# Fitting a nanobody to an ASCH domain

The target is an ASCH domain-containing protein from Carnobacterium, and the sequence here may cover just one domain of it. The site brings together helices, adjoining loops and a strand at the end of the chain.

Target sequence: MINESAKELWENFNLQIPNLPSHYELLSFGDNESTANEAAALVLEGLKTARTTLLSEYEDNDRPVPQKGDYSIILDGNQQAIGVVQTLKVSIMPFDEVTDEIAYEEGEGDRTLTNWRKVYQPYFQHQCENKNQLFSTTMEIVCEQFELVYAA

Starting nanobody (VHH): QVQLVESGGGLVQPGGSLRLSCAASGFSYGGGLRPVMGWFRQAPGQGLEAVAAIGGHVGTTEYADSVKGRFTISRDNSKNTLYLQMNSLRAEDTAVYYCAAARALRRIPDGEPDYWGQGTLVTVSS

A model of the two together, with the target as the first chain:
Amino acid sequence: MINESAKELWENFNLQIPNLPSHYELLSFGDNESTANEAAALVLEGLKTARTTLLSEYEDNDRPVPQKGDYSIILDGNQQAIGVVQTLKVSIMPFDEVTDEIAYEEGEGDRTLTNWRKVYQPYFQHQCENKNQLFSTTMEIVCEQFELVYAA
Amino acid sequence: QVQLVESGGGLVQPGGSLRLSCAASGFSYGGGLRPVMGWFRQAPGQGLEAVAAIGGHVGTTEYADSVKGRFTISRDNSKNTLYLQMNSLRAEDTAVYYCAAARALRRIPDGEPDYWGQGTLVTVSS
């Protein structure tokens, strides 16, 4: 339940920014250690400034969609906190309407929309299959844009 | 006060080499953040093109397709200096080159750096 690395990072961040909220989310990328480490490095370097999630992942887990101003602590593949991001903008759109801009900001591969679809369609399909659902390109994607505001 | 000062530009023949430098000073992003730094260029009558970028924490490098294999970006954090080694120069590399720094250095037009240098002219001509 409690991630000590994240707790320490948040406490250190709070020393620099008075009146921070008591709430933050923990954020890990992908579905394995290697992917999580790669994405965390991209965030830390300022090359990844967005992420995309099926809307159903929030709805199915009774979790609110992120809002502008929310803080998230980025974890690497070993559950170690590496930094804090703050949400700048949230958009919801069908998978087939995700833009070149969002694909570029995801920061992965060659950062093209073609590559984003090649990577994320199978990823979202697996998530749907795990819930006995069929993926459709009209399913809604939460596109969260953020910026790094603290690094360990 | 943040300053980025480029040097190393000039006239060079096709196939030649130049090394650009950018001396950086006065940065404070807070929060332990080290800037992403990079080079942009603007040819006469053209828009800005991101050439190369390097992160401050891991040192991840990125290059425009047009310069991969010919240009190398590097940084020396102890001297707060950014470098661009340009080899096998072509006429199409003629541009004003700008050093830039940002929290996040994006390659699309609306992801602008926080700070810019004044630029250094590179001319590749016979």
């Amino acid at each position: 339940m409690i991630n000590e690395s994240a707790k320490e990072l948040w406490e250190n961040f709070n020393l620099q920014i008075p009146n921070l909220p008591s709430h933050y989310e923990l954020l890990s990328f992908g579905d394995n250690e290697s992917t999580a480490n790669e994405a965390a490095a991209l965030v830390l370097e300022g090359l990844k400034t967005a992420r995309t999630t099926l809307l159903s992942e929030y709805e199915d887990n009774d979790r609110p969609v992120p809002q502008k101003g929310d803080y998230s602590i980025i974890l690497d593949g070993n559950q170690q906190a590496i930094g804090v991001v703050q949400t700048l903008k949230v958009s919801i759109m069908p998978f087939d309407e995700v833009t070149d801009e969002i694909a570029y900001e995801e920061g992965e591969g060659d950062r093209t929309l073609t590559n984003w679809r090649k990577v994320y369609q199978p990823y979202f399909q697996h998530q749907c299959e795990n819930k006995n659902q069929l993926f459709s390109t009209t399913m809604e994607i939460v596109c969260e844009q953020f910026e790094l505001v603290y690094a360990a | 006060q943040v300053q980025l000062v480029e040097s190393g530009g000039g006239l060079v023949q096709p196939g030649g080499s130049l090394r650009l430098s950018c001396a950086a000073s006065g940065f404070s992003y807070g929060g332990g953040l080290r800037p992403v730094m990079g080079w942009f260029r603007q040819a006469p009558g053209q828009g800005l093109e991101a050439v190369a970028a390097i992160g401050g924490h891991v040192g991840t490098t990125e290059y425009a397709d047009s310069v991969k294999g010919r240009f190398t970006i590097s940084r020396d954090n102890s001297k707060n200096t950014l470098y661009l080694q340009m080899n096998s120069l072509r006429a199409e590399d003629t541009a004003v080159y700008y050093c830039a720094a940002a929290r996040a250095l994006r390659r699309i037009p609306d992801g602008e750096p926080d700070y810019w240098g004044q630029g250094t002219l590179v001319t590749v001509s016979s």

All structures and binding effects below come from a model's predictions, not from experiments. Numbering is sequential along each chain, with no antibody scheme. Changes are always in the binder, and each design is made from and compared with the best so far, called the reference.

## The binder's loops around target Glu45

Design 1: what does V36S/H57Y/E62Y do? Binder Val36 grazes target Glu45 and Gly46, His57 rests on target Leu44 with its backbone hydrogen-bonded to Glu45, and Glu62 forms a salt bridge with target Arg111.

Result: It ranks lower than the start. The model finds no reliable pose, so contacts cannot explain the loss.

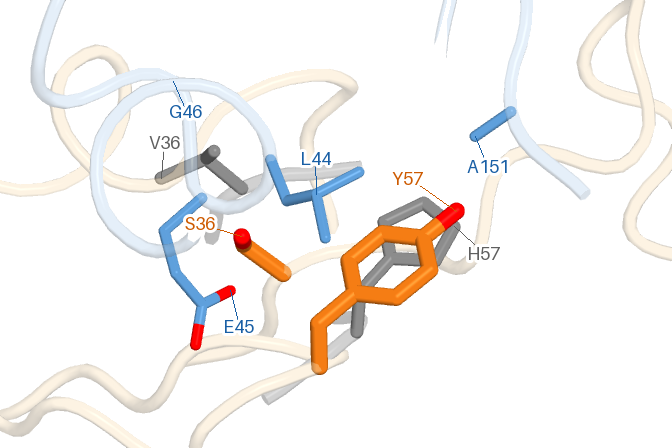
H57Y and V36S near target Leu44, Glu45 and Gly46, with old side chains gray, new ones orange and target residues blue. Here and below, any dashes link polar atoms that lie close in one sampled model; some don't hold up in repeat predictions, and the text doesn't count them.

Design 2: how does G31F/H57F/R106I fare? Besides replacing His57 on target Leu44, it alters Gly31, whose backbone bonds to target Gln16 and Ala151, and Arg106, which bonds to target Thr49 and pairs with Glu105.

Result: A predicted loss, with the binder's placement uncertain. Isoleucine cannot supply arginine's polar side-chain contacts, which may contribute.

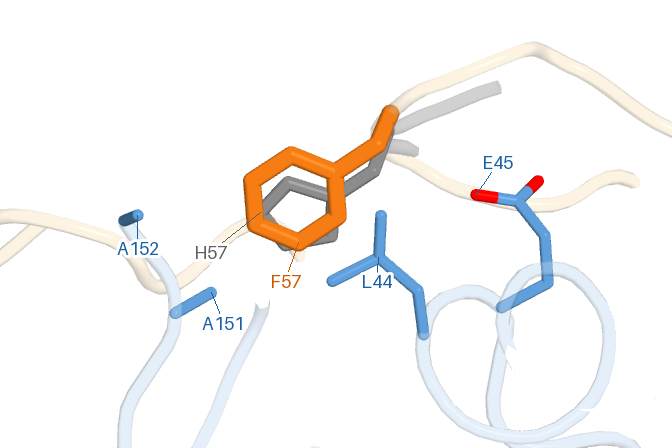
H57F laid onto the reference pose, near target Leu44, Glu45 and Ala151.

Design 3: what about G55K/T60M/R106Y? Binder Gly55 skims target Glu45, Thr60 lies against target Glu45 and Leu47, and Arg106 engages target Thr49 and Glu105.

Result: Predicted affinity is lower, and no dependable pose emerges. Longer side chains may crowd the binder's CDR2 loop.

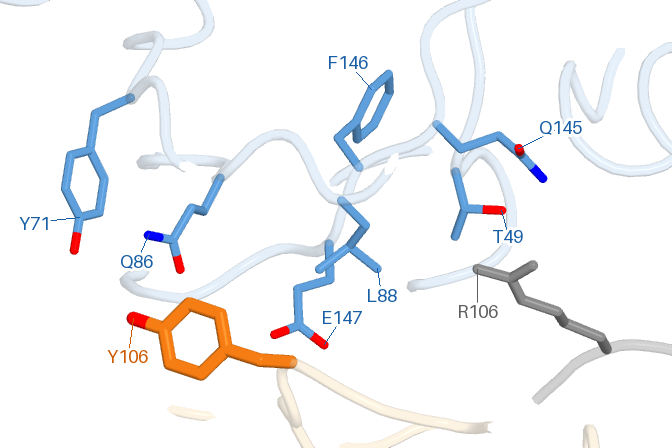
R106Y laid onto the reference pose, near target Thr49, Tyr71 and Glu147.

Design 4: and G55F/T60N/R107Y? Binder Gly55 and Thr60 both border target Glu45, while Arg107 has no lasting partner.

Result: This ranks lower, without a clear docking position. Since binder Arg106 is retained, a disturbed CDR2 is a plausible cause, though unproven.

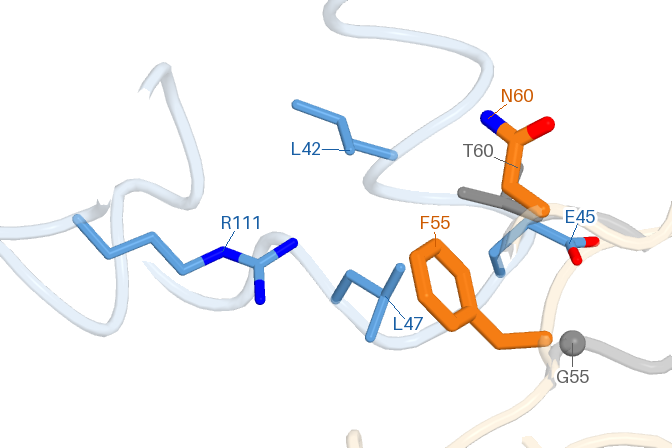
T60N and G55F laid onto the reference pose, near target Glu45 and Leu47.

Design 5: where does H57Y/V58L/R106L land? Binder His57 and Val58 lean on target Leu44 and Glu45 respectively, both offering backbone hydrogen bonds to Glu45. Binder Arg106 pairs with target Glu105.

Result: A predicted loss. The pose is too uncertain to separate added bulk in CDR2 from the missing charge in CDR3.

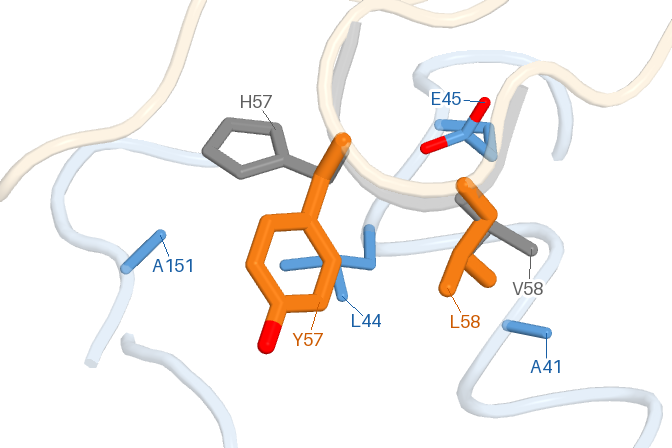
H57Y and V58L laid onto the reference pose, near target Ala41, Leu44 and Glu45.

Design 6: what happens with H57F/V58M/T60S? All three original residues hydrogen-bond to target Glu45 through their backbones.

Result: It ranks lower and has no trustworthy pose, leaving the start as the reference. Even backbone bonds may depend on the side chains that shape a loop.

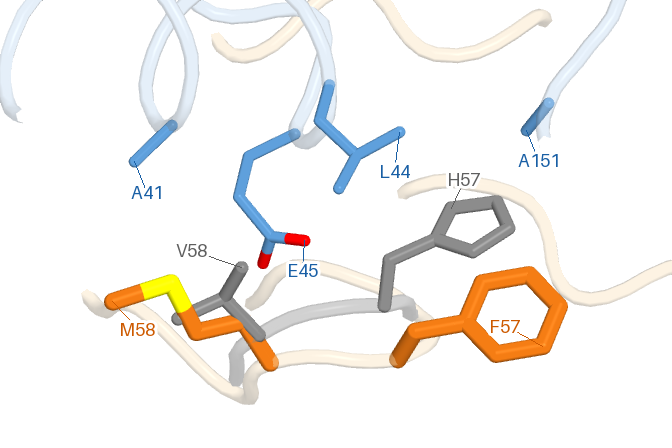
H57F and V58M laid onto the reference pose, near target Ala41, Leu44 and Glu45.

## The flanks at target Arg111 and Leu148

Design 7: what does V36A/E62Y/D110G bring? Binder Val36 brushes target Glu45 and Gly46, Glu62 pairs with target Arg111, and Asp110 makes no consistent contact.

Result: A large predicted gain, making this the reference. The new residues do little directly, with only Gly110 grazing target Tyr104. Elsewhere, binder Arg103, Leu105 and Arg106 gain hydrogen bonds to the target backbone at Leu148, Glu45 and Gly46, respectively. CDR3 seems to settle better, but no single change can take the credit.

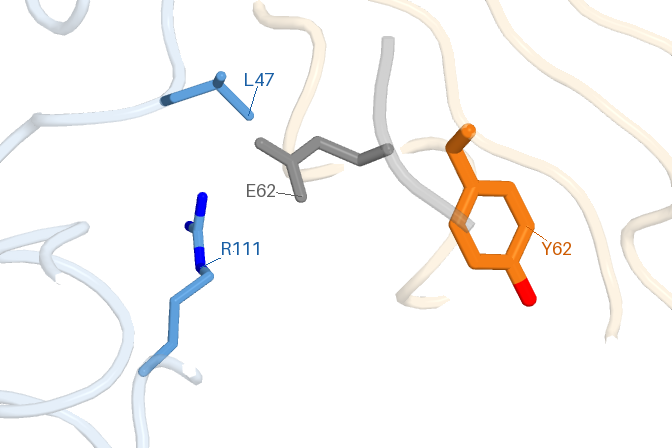
E62Y beside target Leu47 and Arg111.

Design 8: how does L33I/G110I compare? Binder Leu33 covers target Leu148, Val149 and Tyr150, while Gly110 just reaches target Tyr104.

Result: Predicted affinity is higher, and both changes enter the reference. Ile33 sits on target Leu148 and Tyr150, while Ile110 has no stable contact. Binder Val58 now reaches target Ala41, Arg106 bonds through its backbone to target Arg111, and Arg107 pairs with target Glu101. These additions may outweigh the losses, which include a salt bridge from binder Arg103 to target Glu147.

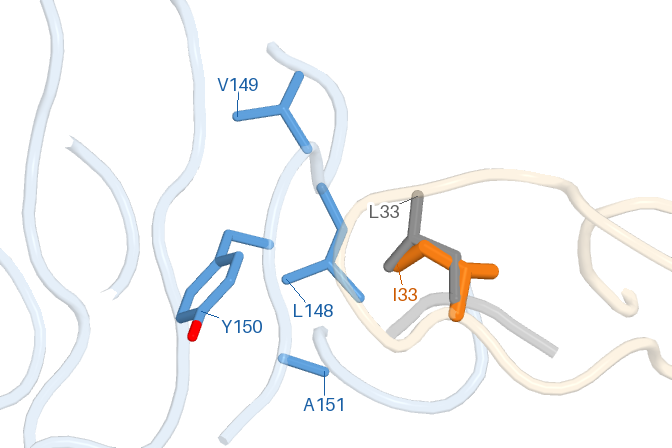
L33I beside target Leu148, Val149 and Tyr150.

## CDR3 and the CDR1 edge

Design 9: what follows from A104G/L105F/R106G? Binder Ala104 skims target Glu45 and Gly46. Binder Leu105 rests on target Leu47 and bonds backbone to backbone with Glu45, while Arg106's backbone bonds to target Arg111.

Result: It ranks far lower. The pose shifts, Phe105 bonds to the backbone of target Gly46 instead, and the glycines make only faint contact. Added flexibility and a bulky ring may pull CDR3 out of register.

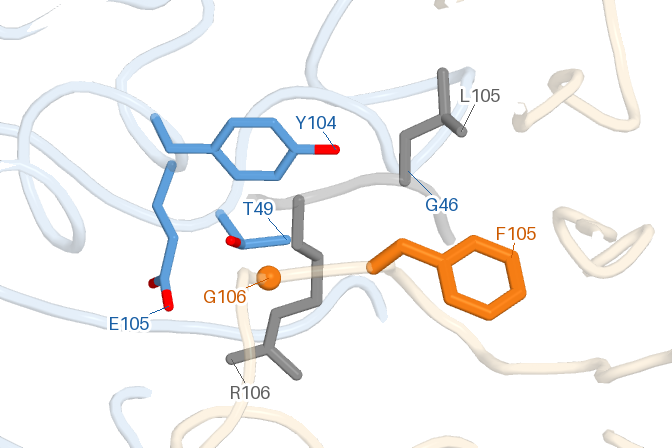
R106G and L105F near target Gly46, Thr49, Tyr104 and Glu105, with the old binder laid onto the new pose.

Design 10: what about I33L/Y62F/R107L? In the reference, Ile33 contacts target Leu148 and Tyr150, Tyr62 leans on target Leu47, and Arg107 engages target Glu101 and Tyr104.

Result: A large predicted loss. Leu33 regains target Val149, but Phe62 and Leu107 find no steady partners, and binder Arg103, Arg106 and Ile108 lose hydrogen bonds. A general loosening of CDR3 is a likely reason.

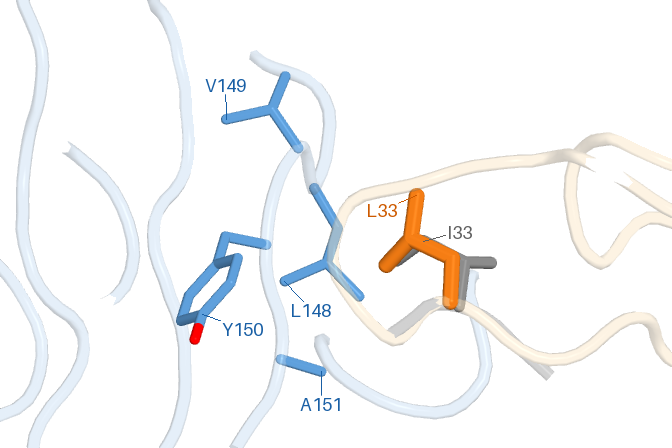
I33L beside target Leu148, Val149 and Tyr150.

Design 11: how does G31D/L105I fare? Binder Gly31 and Leu105 make backbone-to-backbone bonds with target Ala151 and Glu45, respectively, and Leu105 also covers target Leu47.

Result: Predicted affinity is much lower. Asp31 keeps its backbone bond, but Ile105 loses its own and merely brushes target Gly46 and Leu47. Isoleucine branches closer to the backbone than leucine and may distort the loop, although the new charge at 31 could also matter.

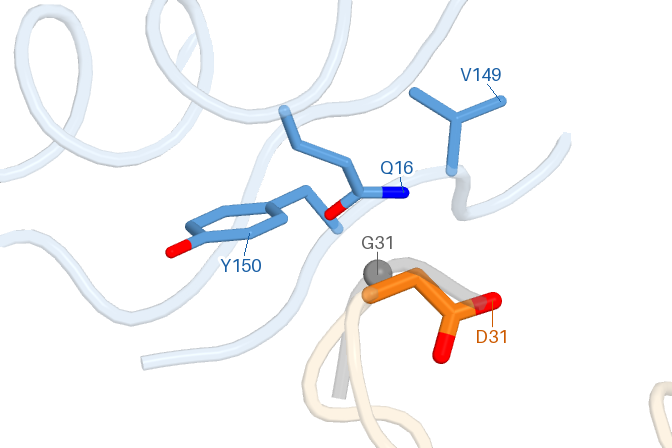
G31D near target Gln16, Val149 and Tyr150.

## CDR2 against target Ala41 to Glu45

Design 12: what does G31E/G56V/V58N do? Binder Gly31 bonds to target Ala151, Gly56 grazes target Glu45, and Val58 nestles against target Ala41, Leu44 and Glu45.

Result: It ranks far lower, with no reliable placement. Valine may restrict a turn that glycine allows, and polar asparagine probably suits the greasy helix patch poorly.

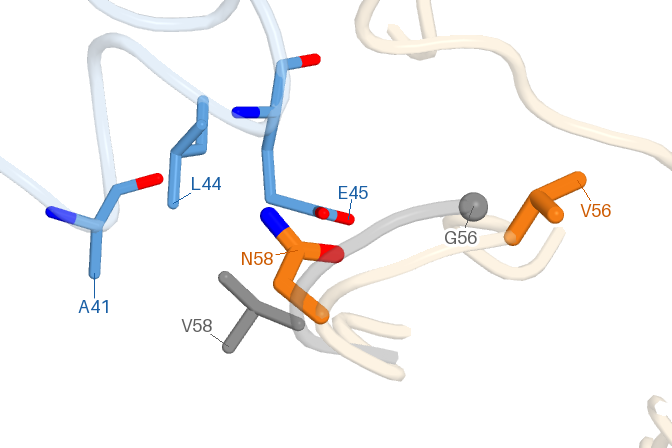
V58N and G56V laid onto the reference pose, near target Ala41, Leu44 and Glu45.

Design 13: and I33L/H57Y/P109L? Binder Ile33 lies on target Leu148 and Tyr150, His57 meets target Leu44 and Glu45, and Pro109 has no regular contact.

Result: The predicted loss is large. Tyr57 extends to target Leu148 and Ala151, Leu33 adds target Val149, and Leu109 skims target Leu47 and Tyr104. Yet binder Val58 leaves target Leu44, and CDR3 loses its bonds to target Arg111 and Glu101. Extra local packing may come at the expense of overall fit.

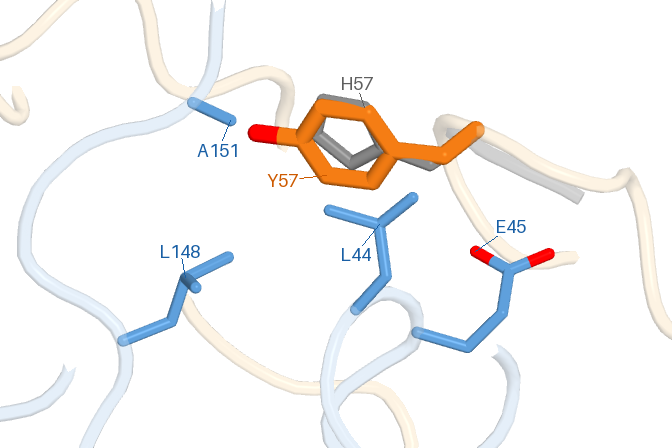
H57Y among target Leu44, Glu45, Leu148 and Ala151.

Design 14: where does G56I/H57F/L105R land? All three original residues meet target Glu45, with His57 also on target Leu44 and Leu105 on target Leu47.

Result: Predicted affinity is far lower, and the pose is unresolved. Crowding in CDR2 and a charge facing target Leu47 are both possible causes.

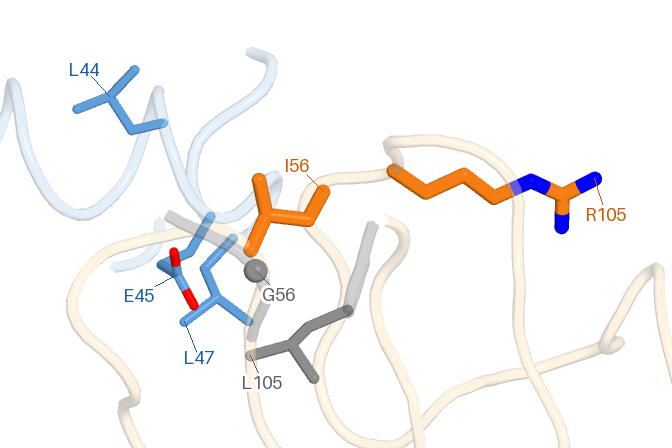
L105R and G56I laid onto the reference pose, near target Leu44, Glu45 and Leu47.

## Around target Leu47 and Tyr104

Design 15: what happens with Y62E/P109I/I110D? Binder Tyr62 rests on target Leu47, while Pro109 and Ile110 lack steady partners.

Result: It ranks higher and becomes the reference. Glu62 restores the salt bridge to target Arg111, Asp110 hydrogen-bonds to and lies against target Tyr104, and Ile109 makes only light contacts. Binder Arg106 trades its bond to target Arg111 for Thr49 and the Leu47 backbone, while binder Arg107 loses target Glu101 and Tyr104. Asp110 had no partner in the start, so replacing the rigid proline beside it may help it reach one.

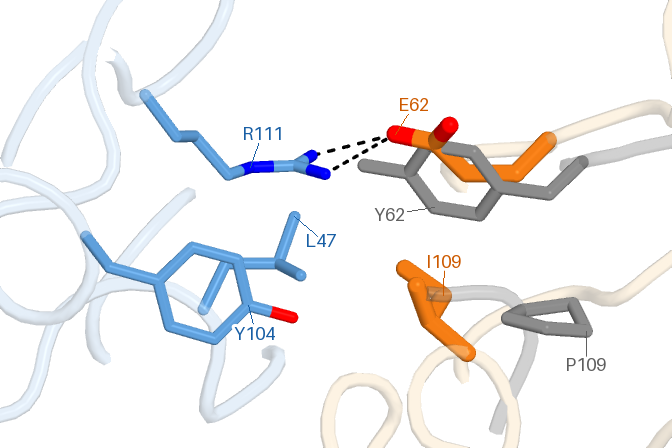
Y62E and P109I near target Leu47, Tyr104 and Arg111.

Design 16: how does G55N/T60G/L105H compare? Binder Gly55 brushes target Glu45, Thr60 and Leu105 bond to it through their backbones, and Leu105 covers target Leu47.

Result: A large predicted loss, without a dependable pose. The changes may unsettle CDR2 while removing a hydrophobic partner for target Leu47.

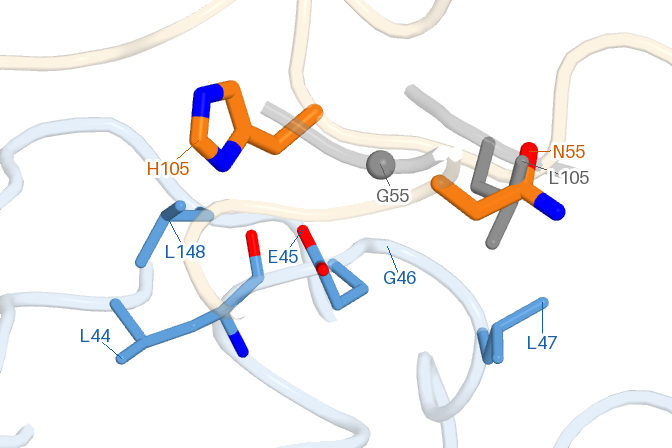
L105H and G55N laid onto the reference pose, near target Glu45, Gly46 and Leu47.

## The whole interface

Design 15 is the overall best, ranking far higher than the start, with a confidently predicted interface. Positions 62 and 110 are back to their starting residues, so the net changes are L33I/V36A/P109I.

Final sequence: QVQLVESGGGLVQPGGSLRLSCAASGFSYGGGIRPAMGWFRQAPGQGLEAVAAIGGHVGTTEYADSVKGRFTISRDNSKNTLYLQMNSLRAEDTAVYYCAAARALRRIIDGEPDYWGQGTLVTVSS

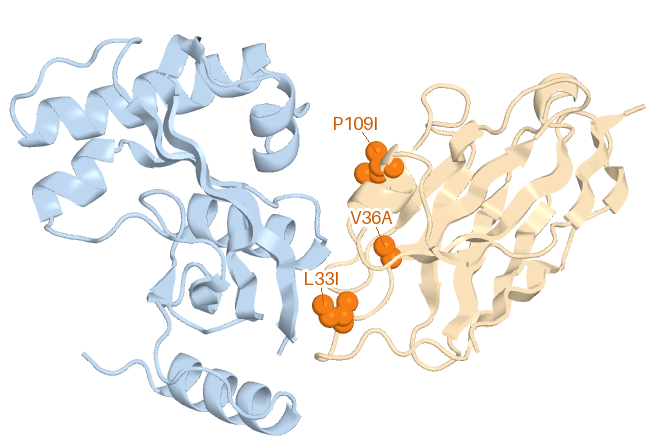
The final complex, with the target pale blue, the binder pale orange and side chains that differ from the start as orange spheres.

What does this target want? Every design bundles changes, so preferences at single positions are inferences. The predictions favor a CDR2 whose backbone, from Gly56 through Thr60, hydrogen-bonds to target Glu45. That suggests keeping glycines at 55 and 56, threonine at 60, histidine at 57 against target Leu44, and a compact hydrophobic valine at 58.

In CDR3, they favor leucine at 105 over target Leu47, a small Ala104 against target Gly46, and long hydrogen-bond donors: Arg103 for the backbone of target Leu148, and Arg106 for target Leu47's backbone and Thr49. In CDR1, Gly31 bonds to target Gln16 and Ala151, hydrophobic Ile33 covers target Leu148, and position 36 is a small alanine. Acidic Glu62 and Asp110 suit target Arg111 and Tyr104, though other designs achieve predicted gains without them.

The predictions argue against enlarging the glycines at 31, 55 and 56, putting phenylalanine or tyrosine at 57, or replacing binder Val58, Thr60, Leu105 or Arg106. Every design that does so ranks below its reference.